The target is a DNA-binding XRE family transcriptional regulator from Shewanella, or possibly one domain of it.

Target sequence: MSVGSVIKQRRIALNMKQEDVAETIGVTVQTYGKWENDKTEPKASQIAALSSLLNLPEKVICSGKYPENISDNPMQFMNKFGKLVHHVDDFSLVLTMYDFIEDEEGFYKALLKESELPKEHFEG

Starting nanobody, numbered sequentially along the chain: QVQLVESGGGLVQPRGSLRLSCAASGFTFSNYIMSWYRQAPGKEREMVSTIFTNPDITNYSDSVKGRFTISRDNAKNTVYLHMNSLKPEDTAVYYCNAHSYLYQPWGQGTQVTVSS

All structures and effects reported here come from a structural model and, however plausible, have not been verified by experiment.

The first variant carries T53L in CDR2, and predicted affinity rises. The starting design has no reliable placement on the target, whereas the new leucine rests against target N55. Its longer, nonpolar side chain may cover this loop surface better than threonine can. The mutation is kept.

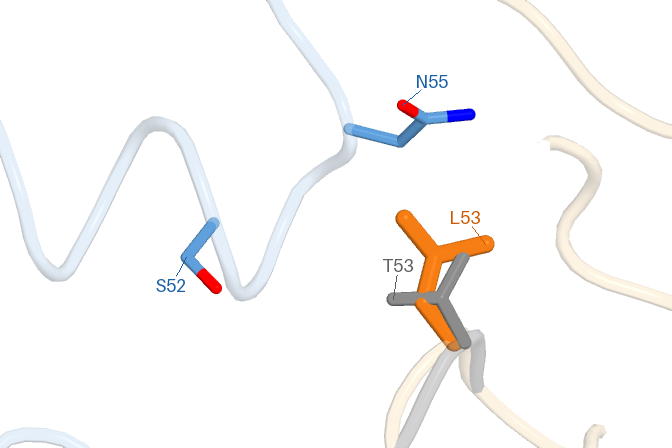
T53L near target S52 and N55, with the old binder laid onto the new pose, the old side chain in gray, the new one in orange and target residues in blue. Throughout, dashed lines are the polar contacts of just the one model drawn; the text follows the consensus of the predictions, so the two can differ.

Adding N31E, T50I, Y101F and L102R gives a poorer predicted binder, which is discarded. In the best design so far, the N31 backbone hydrogen-bonds to target N55, T50 grazes target L14, Y101 lies against target L56, P57, V60, P67 and E102, and L102 meets target P67. The variant has no dependable pose. Arginine may be a poor partner for the nonpolar proline, but its effect is not isolated.

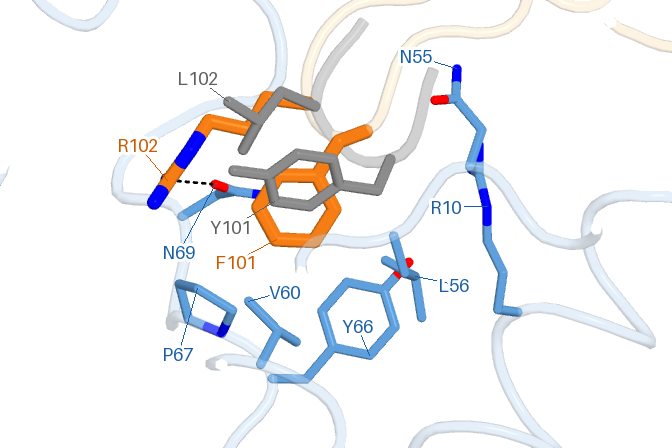
Y101F and L102R, with target residues including L56, V60 and P67.

Together, N59Y, H99D and Q104S are predicted to strengthen binding and are carried forward. Y59 trades a hydrogen bond to the backbone of target N15 for packing and a hydrogen bond with target D20. Position 99 gives up target L14 and N55, but its new negative charge forms a salt bridge with target R10, which Y101 now also touches. S104 loses only marginal contacts. The charge pairing and the tyrosine's longer reach are both plausible contributors.

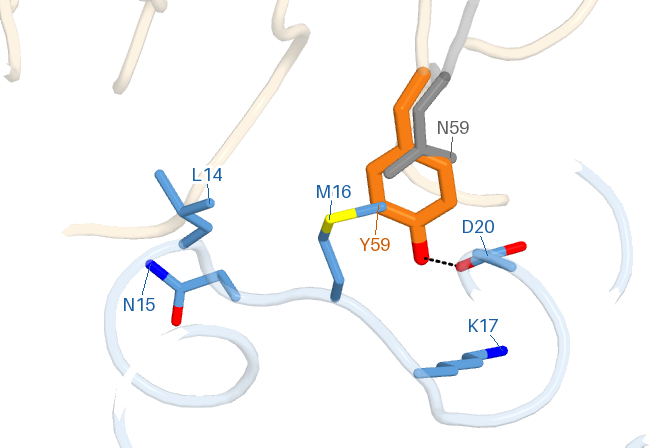
N59Y beside target N15, M16 and D20.

With N31S, L53F and S100R, predicted affinity falls sharply, and the variant is dropped. Positions 31 and 53 keep their contacts with target N55. Y101 and L102 lose target R10 and P67, respectively, while a few contacts form elsewhere. R100 might repel target R10, but the contacts do not clearly explain so large a fall.

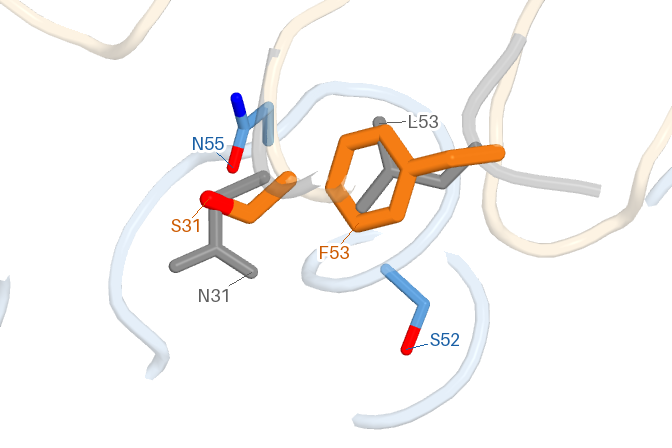
L53F and N31S near target S52 and N55, with the old binder laid onto the new pose.

The variant with Y59Q, S100N, L102M and Y103M ranks better and becomes the best design so far. Q59 leaves target D20 and hydrogen-bonds to the backbone of target L14 and N15. Position 102 exchanges its contacts with target P67, N73 and P74 for a backbone-to-backbone hydrogen bond with target S71. N100 and M103 touch only lightly, and binder D62 loses its salt bridge with target K17. These mixed changes offer no clear reason for the gain.

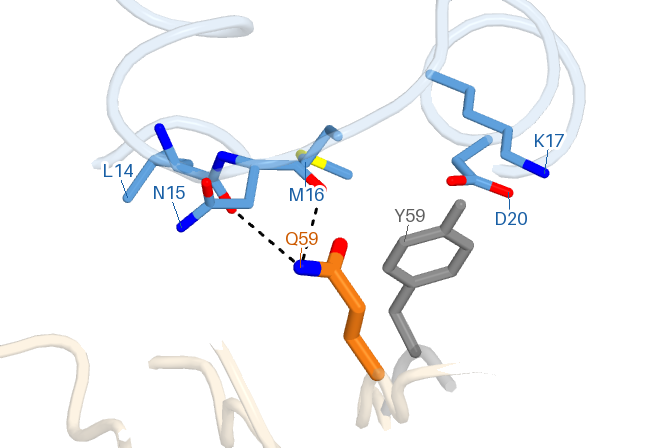
Y59Q with target L14, N15, K17 and D20.

Q59S, D99V, M102F and S104F make a much poorer predicted binder, with no reliable pose, and are not kept. Valine cannot replace the salt bridge from D99 to target R10, and serine is probably too short for the backbone hydrogen bonds of Q59. The two phenylalanines also add bulk near target S71.

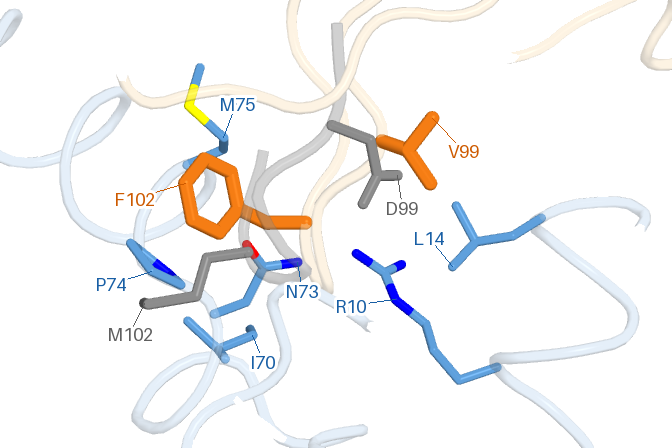
D99V and M102F, with target R10, L14, I70 and P74.

Y32E, I33K and L53A are predicted to weaken binding greatly and are set aside. The model no longer places the binder with confidence. Y32 only brushes target N55, but I33 sits against target L14 and N55, where a charged lysine probably fits badly. Alanine also removes most of the side chain that binder L53 presents to target N55.

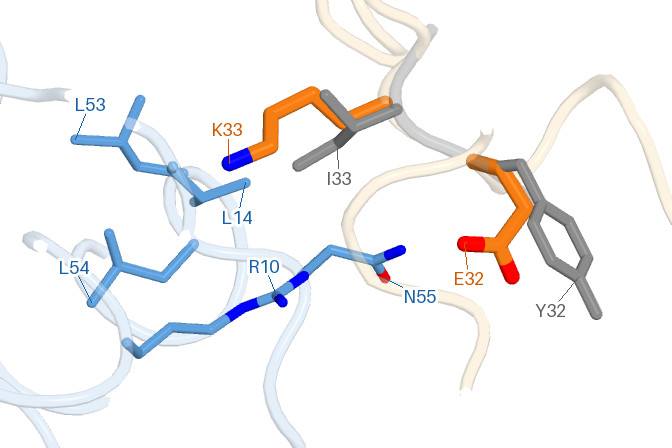
I33K and Y32E near target L14, L54 and N55, with the variant laid onto the earlier design's pose.

On its own, I57A ranks far worse, so isoleucine stays. I57 packs against target L53, whereas alanine makes no lasting contact, and Q59 loses its hydrogen bond to target L14. A sizeable nonpolar side chain here appears to help seat CDR2.

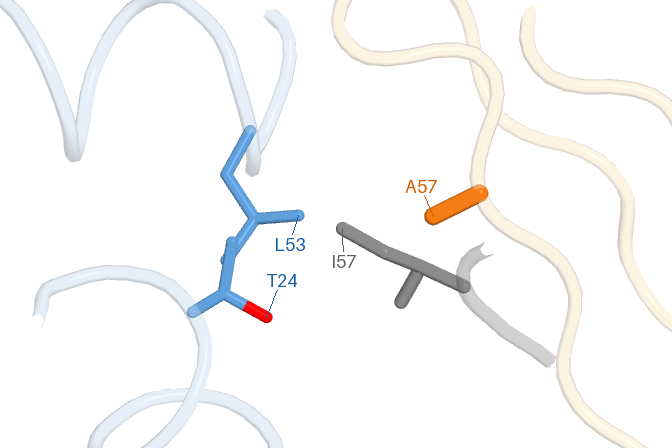
I57A beside target T24 and L53.

Combining Y32L, L53Y, I57L and D99N lowers predicted affinity steeply, and none is retained. The pose becomes uncertain. Asparagine resembles aspartate in shape but lacks the charge that pairs with target R10. That loss may matter, as may the reshaped side chains facing target L53 and N55.

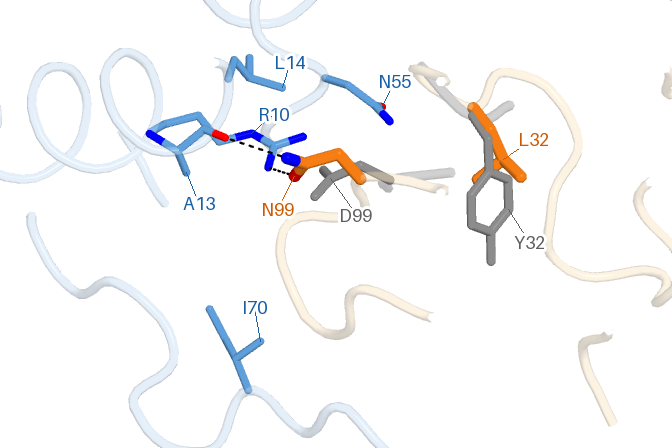
D99N and Y32L, with target R10, L14 and N55.

The single mutation F52V is predicted to weaken binding considerably and is not adopted here. F52 covers target M16 and L53, and with valine no reliable pose emerges. The smaller side chain probably leaves this hydrophobic patch underfilled.

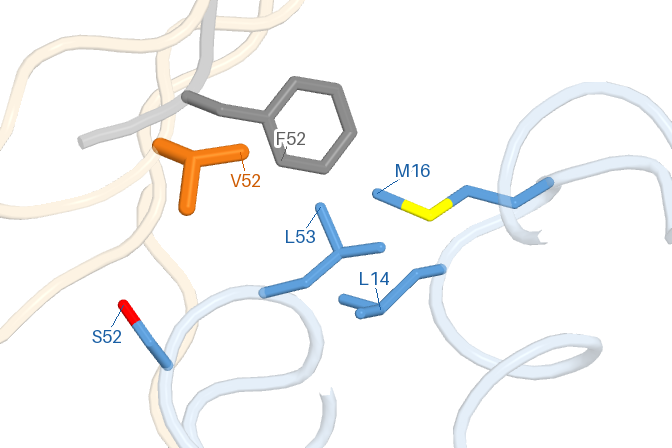
F52V near target M16 and L53.

A variant with I33V, F52L, L53I and Y101L ranks far worse and is discarded. Its placement is unresolved. All four mutations keep hydrophobic character but alter size or shape at contact positions, including the broad contact of Y101 with target R10, L56, P57 and P67. Hydrophobicity alone seems insufficient.

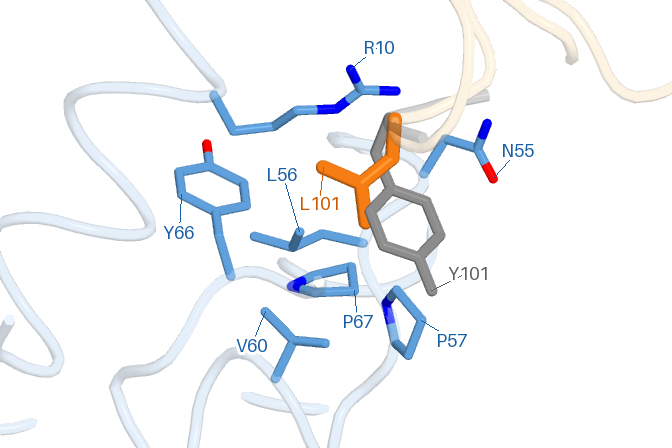
Y101L among target R10, L56, P57 and P67.

Predicted affinity also falls steeply with I33V, F52L, Y101I and S104V, which are not kept. L52 still meets target M16 and L53, and V104 remains peripheral. However, V33 loses target N55, I101 gains target Y66 but loses R10 and P57, and Q59 loses both hydrogen bonds. A new hydrogen bond from T50 to target N15 apparently does not compensate.

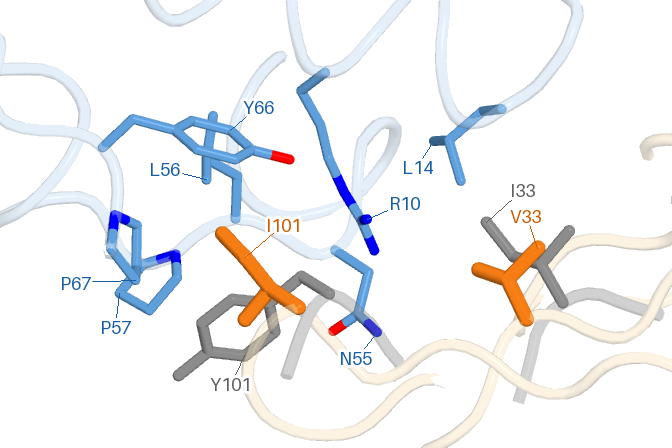
Y101I and I33V, with target R10, L14, N55, P57 and Y66.

F52V, Q59Y and M102L together yield a better predicted binder and are carried forward. V52 keeps target L53 but loses M16. Y59 gives up the backbone hydrogen bonds, packs against target M16, D20 and L53, and hydrogen-bonds to target T24. L102 trades its bond with target S71 for contact with target I70. Elsewhere, I33 gains target L54, D99 gains target L14, I57 shifts from target L53 to T24, and D62 regains its salt bridge with target K17. Since F52V alone ranks far worse, the tyrosine probably takes over the patch that F52 covered.

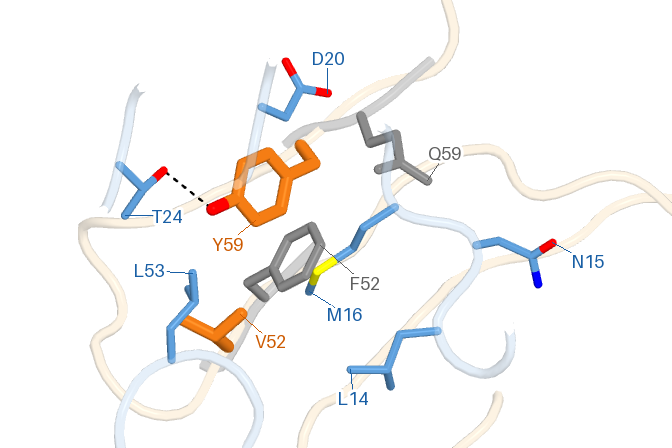
Q59Y and F52V, with target M16, D20, T24 and L53.

With Y32S, I33D and Y59W, the design ranks far worse and is dropped. No pose is well supported. Aspartate puts a charge where I33 meets target L14, L54 and N55, and tryptophan is bulkier than Y59 and lacks a hydroxyl for target T24. Either could contribute.

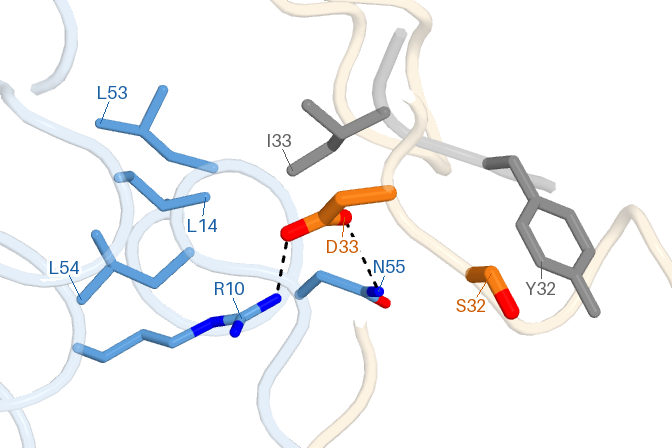
I33D and Y32S near target L14, L54 and N55.

Y59N, D99H, N100G and M103Y produce a much poorer predicted binder and are not retained. The model cannot settle on a pose. The mutations remove the ring of Y59 and the charge that pairs with target R10, and they change the side chain resting on target P74, so the cause cannot be narrowed to one position.

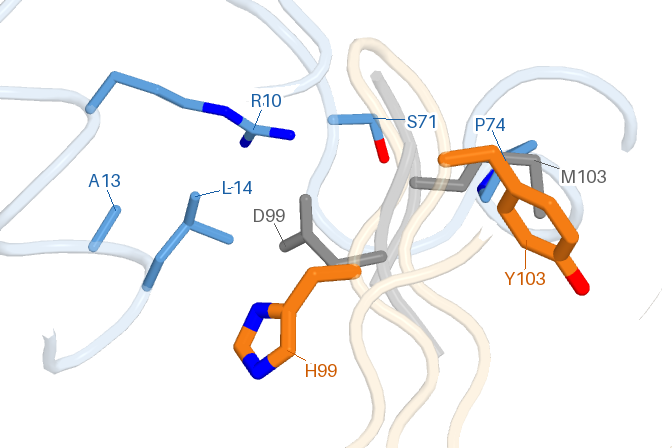
D99H and M103Y, with target R10, L14 and P74.

Y59N alone causes a large fall in predicted affinity, so tyrosine stays. The pose is again unreliable. Asparagine is probably too small to span target M16, D20, T24 and L53. Earlier designs tolerate it alongside F52, which suggests that the ring at 59 matters especially once position 52 is small.

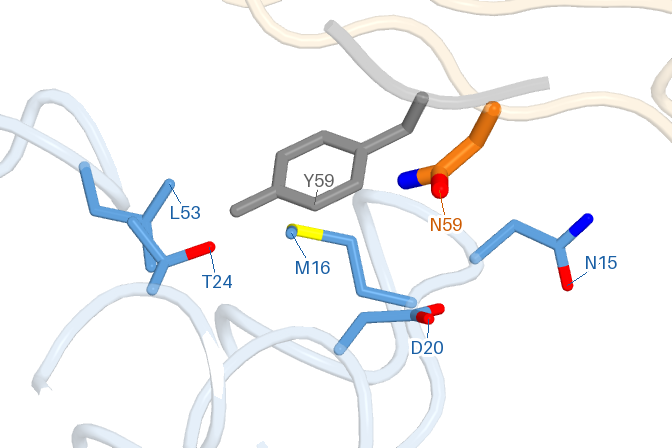
Y59N beside target M16, D20, T24 and L53.

The combination of V52Y, I57S, Y59N and M103L ranks far worse and is discarded. Y52 contacts target L14 and M16 and hydrogen-bonds to the backbone of target L14 and N15, while N59 and T50 also bond to N15. However, all three mutated CDR2 positions lose their former contacts with target T24 or L53, L103 leaves target P74, and the salt bridge to target K17 disappears. The added hydrogen bonds seem unable to replace this packing and charge pairing.

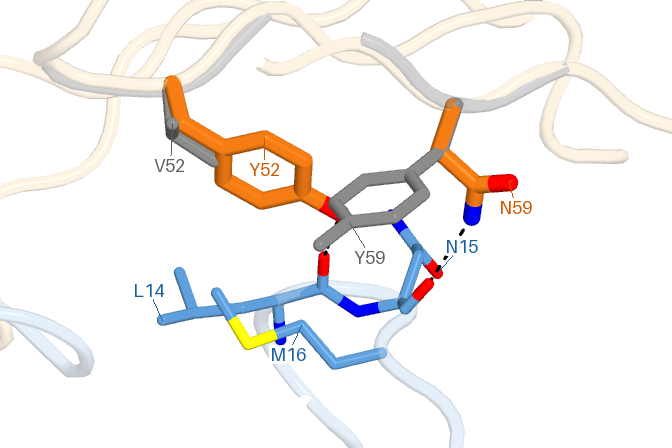
Y59N and V52Y near target L14, N15 and M16, with the old binder laid onto the new pose.

The best design overall carries F52V, T53L, N59Y, H99D, S100N, Y103M and Q104S relative to the start. It ranks far better than the starting nanobody, and its interface is predicted with moderate confidence.

Final sequence: QVQLVESGGGLVQPRGSLRLSCAASGFTFSNYIMSWYRQAPGKEREMVSTIVLNPDITYYSDSVKGRFTISRDNAKNTVYLHMNSLKPEDTAVYYCNADNYLMSPWGQGTQVTVSS

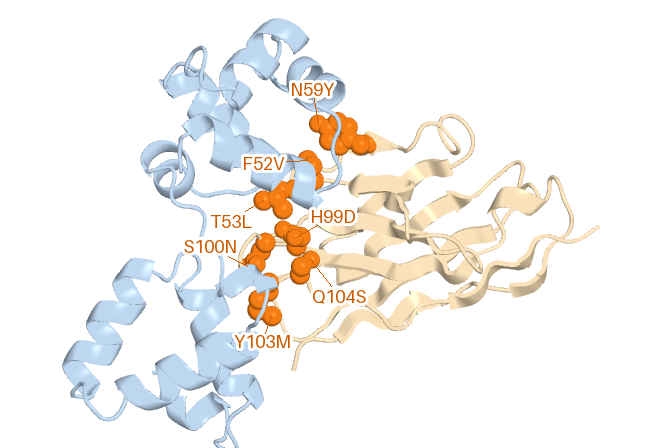
The final complex, with the target in pale blue, the binder in pale orange and side chains that differ from the start as orange spheres.

The predictions favor a binder that covers target M16 and L53 with an aromatic ring, best supplied by Y59 alongside V52, with the tyrosine hydroxyl reaching target T24. Single mutations also support leucine over threonine at binder position 53, against target N55, and isoleucine over alanine at 57. Evidence from combined mutations points to nonpolar I33 against target L14 and L54, acidic D99 opposite target R10, and a broad Y101 ring over target L56, P57 and P67. The modelled interface also includes the N31 backbone bonded to target N55, L102 and M103 on target I70 and P74, and framework contacts from Y37 and M47 to target N15 and from D62 to target K17. The predictions argue against a charge at 33, loss of the charge at 99, trimming 57 or 101, and leaving both 52 and 59 without a ring.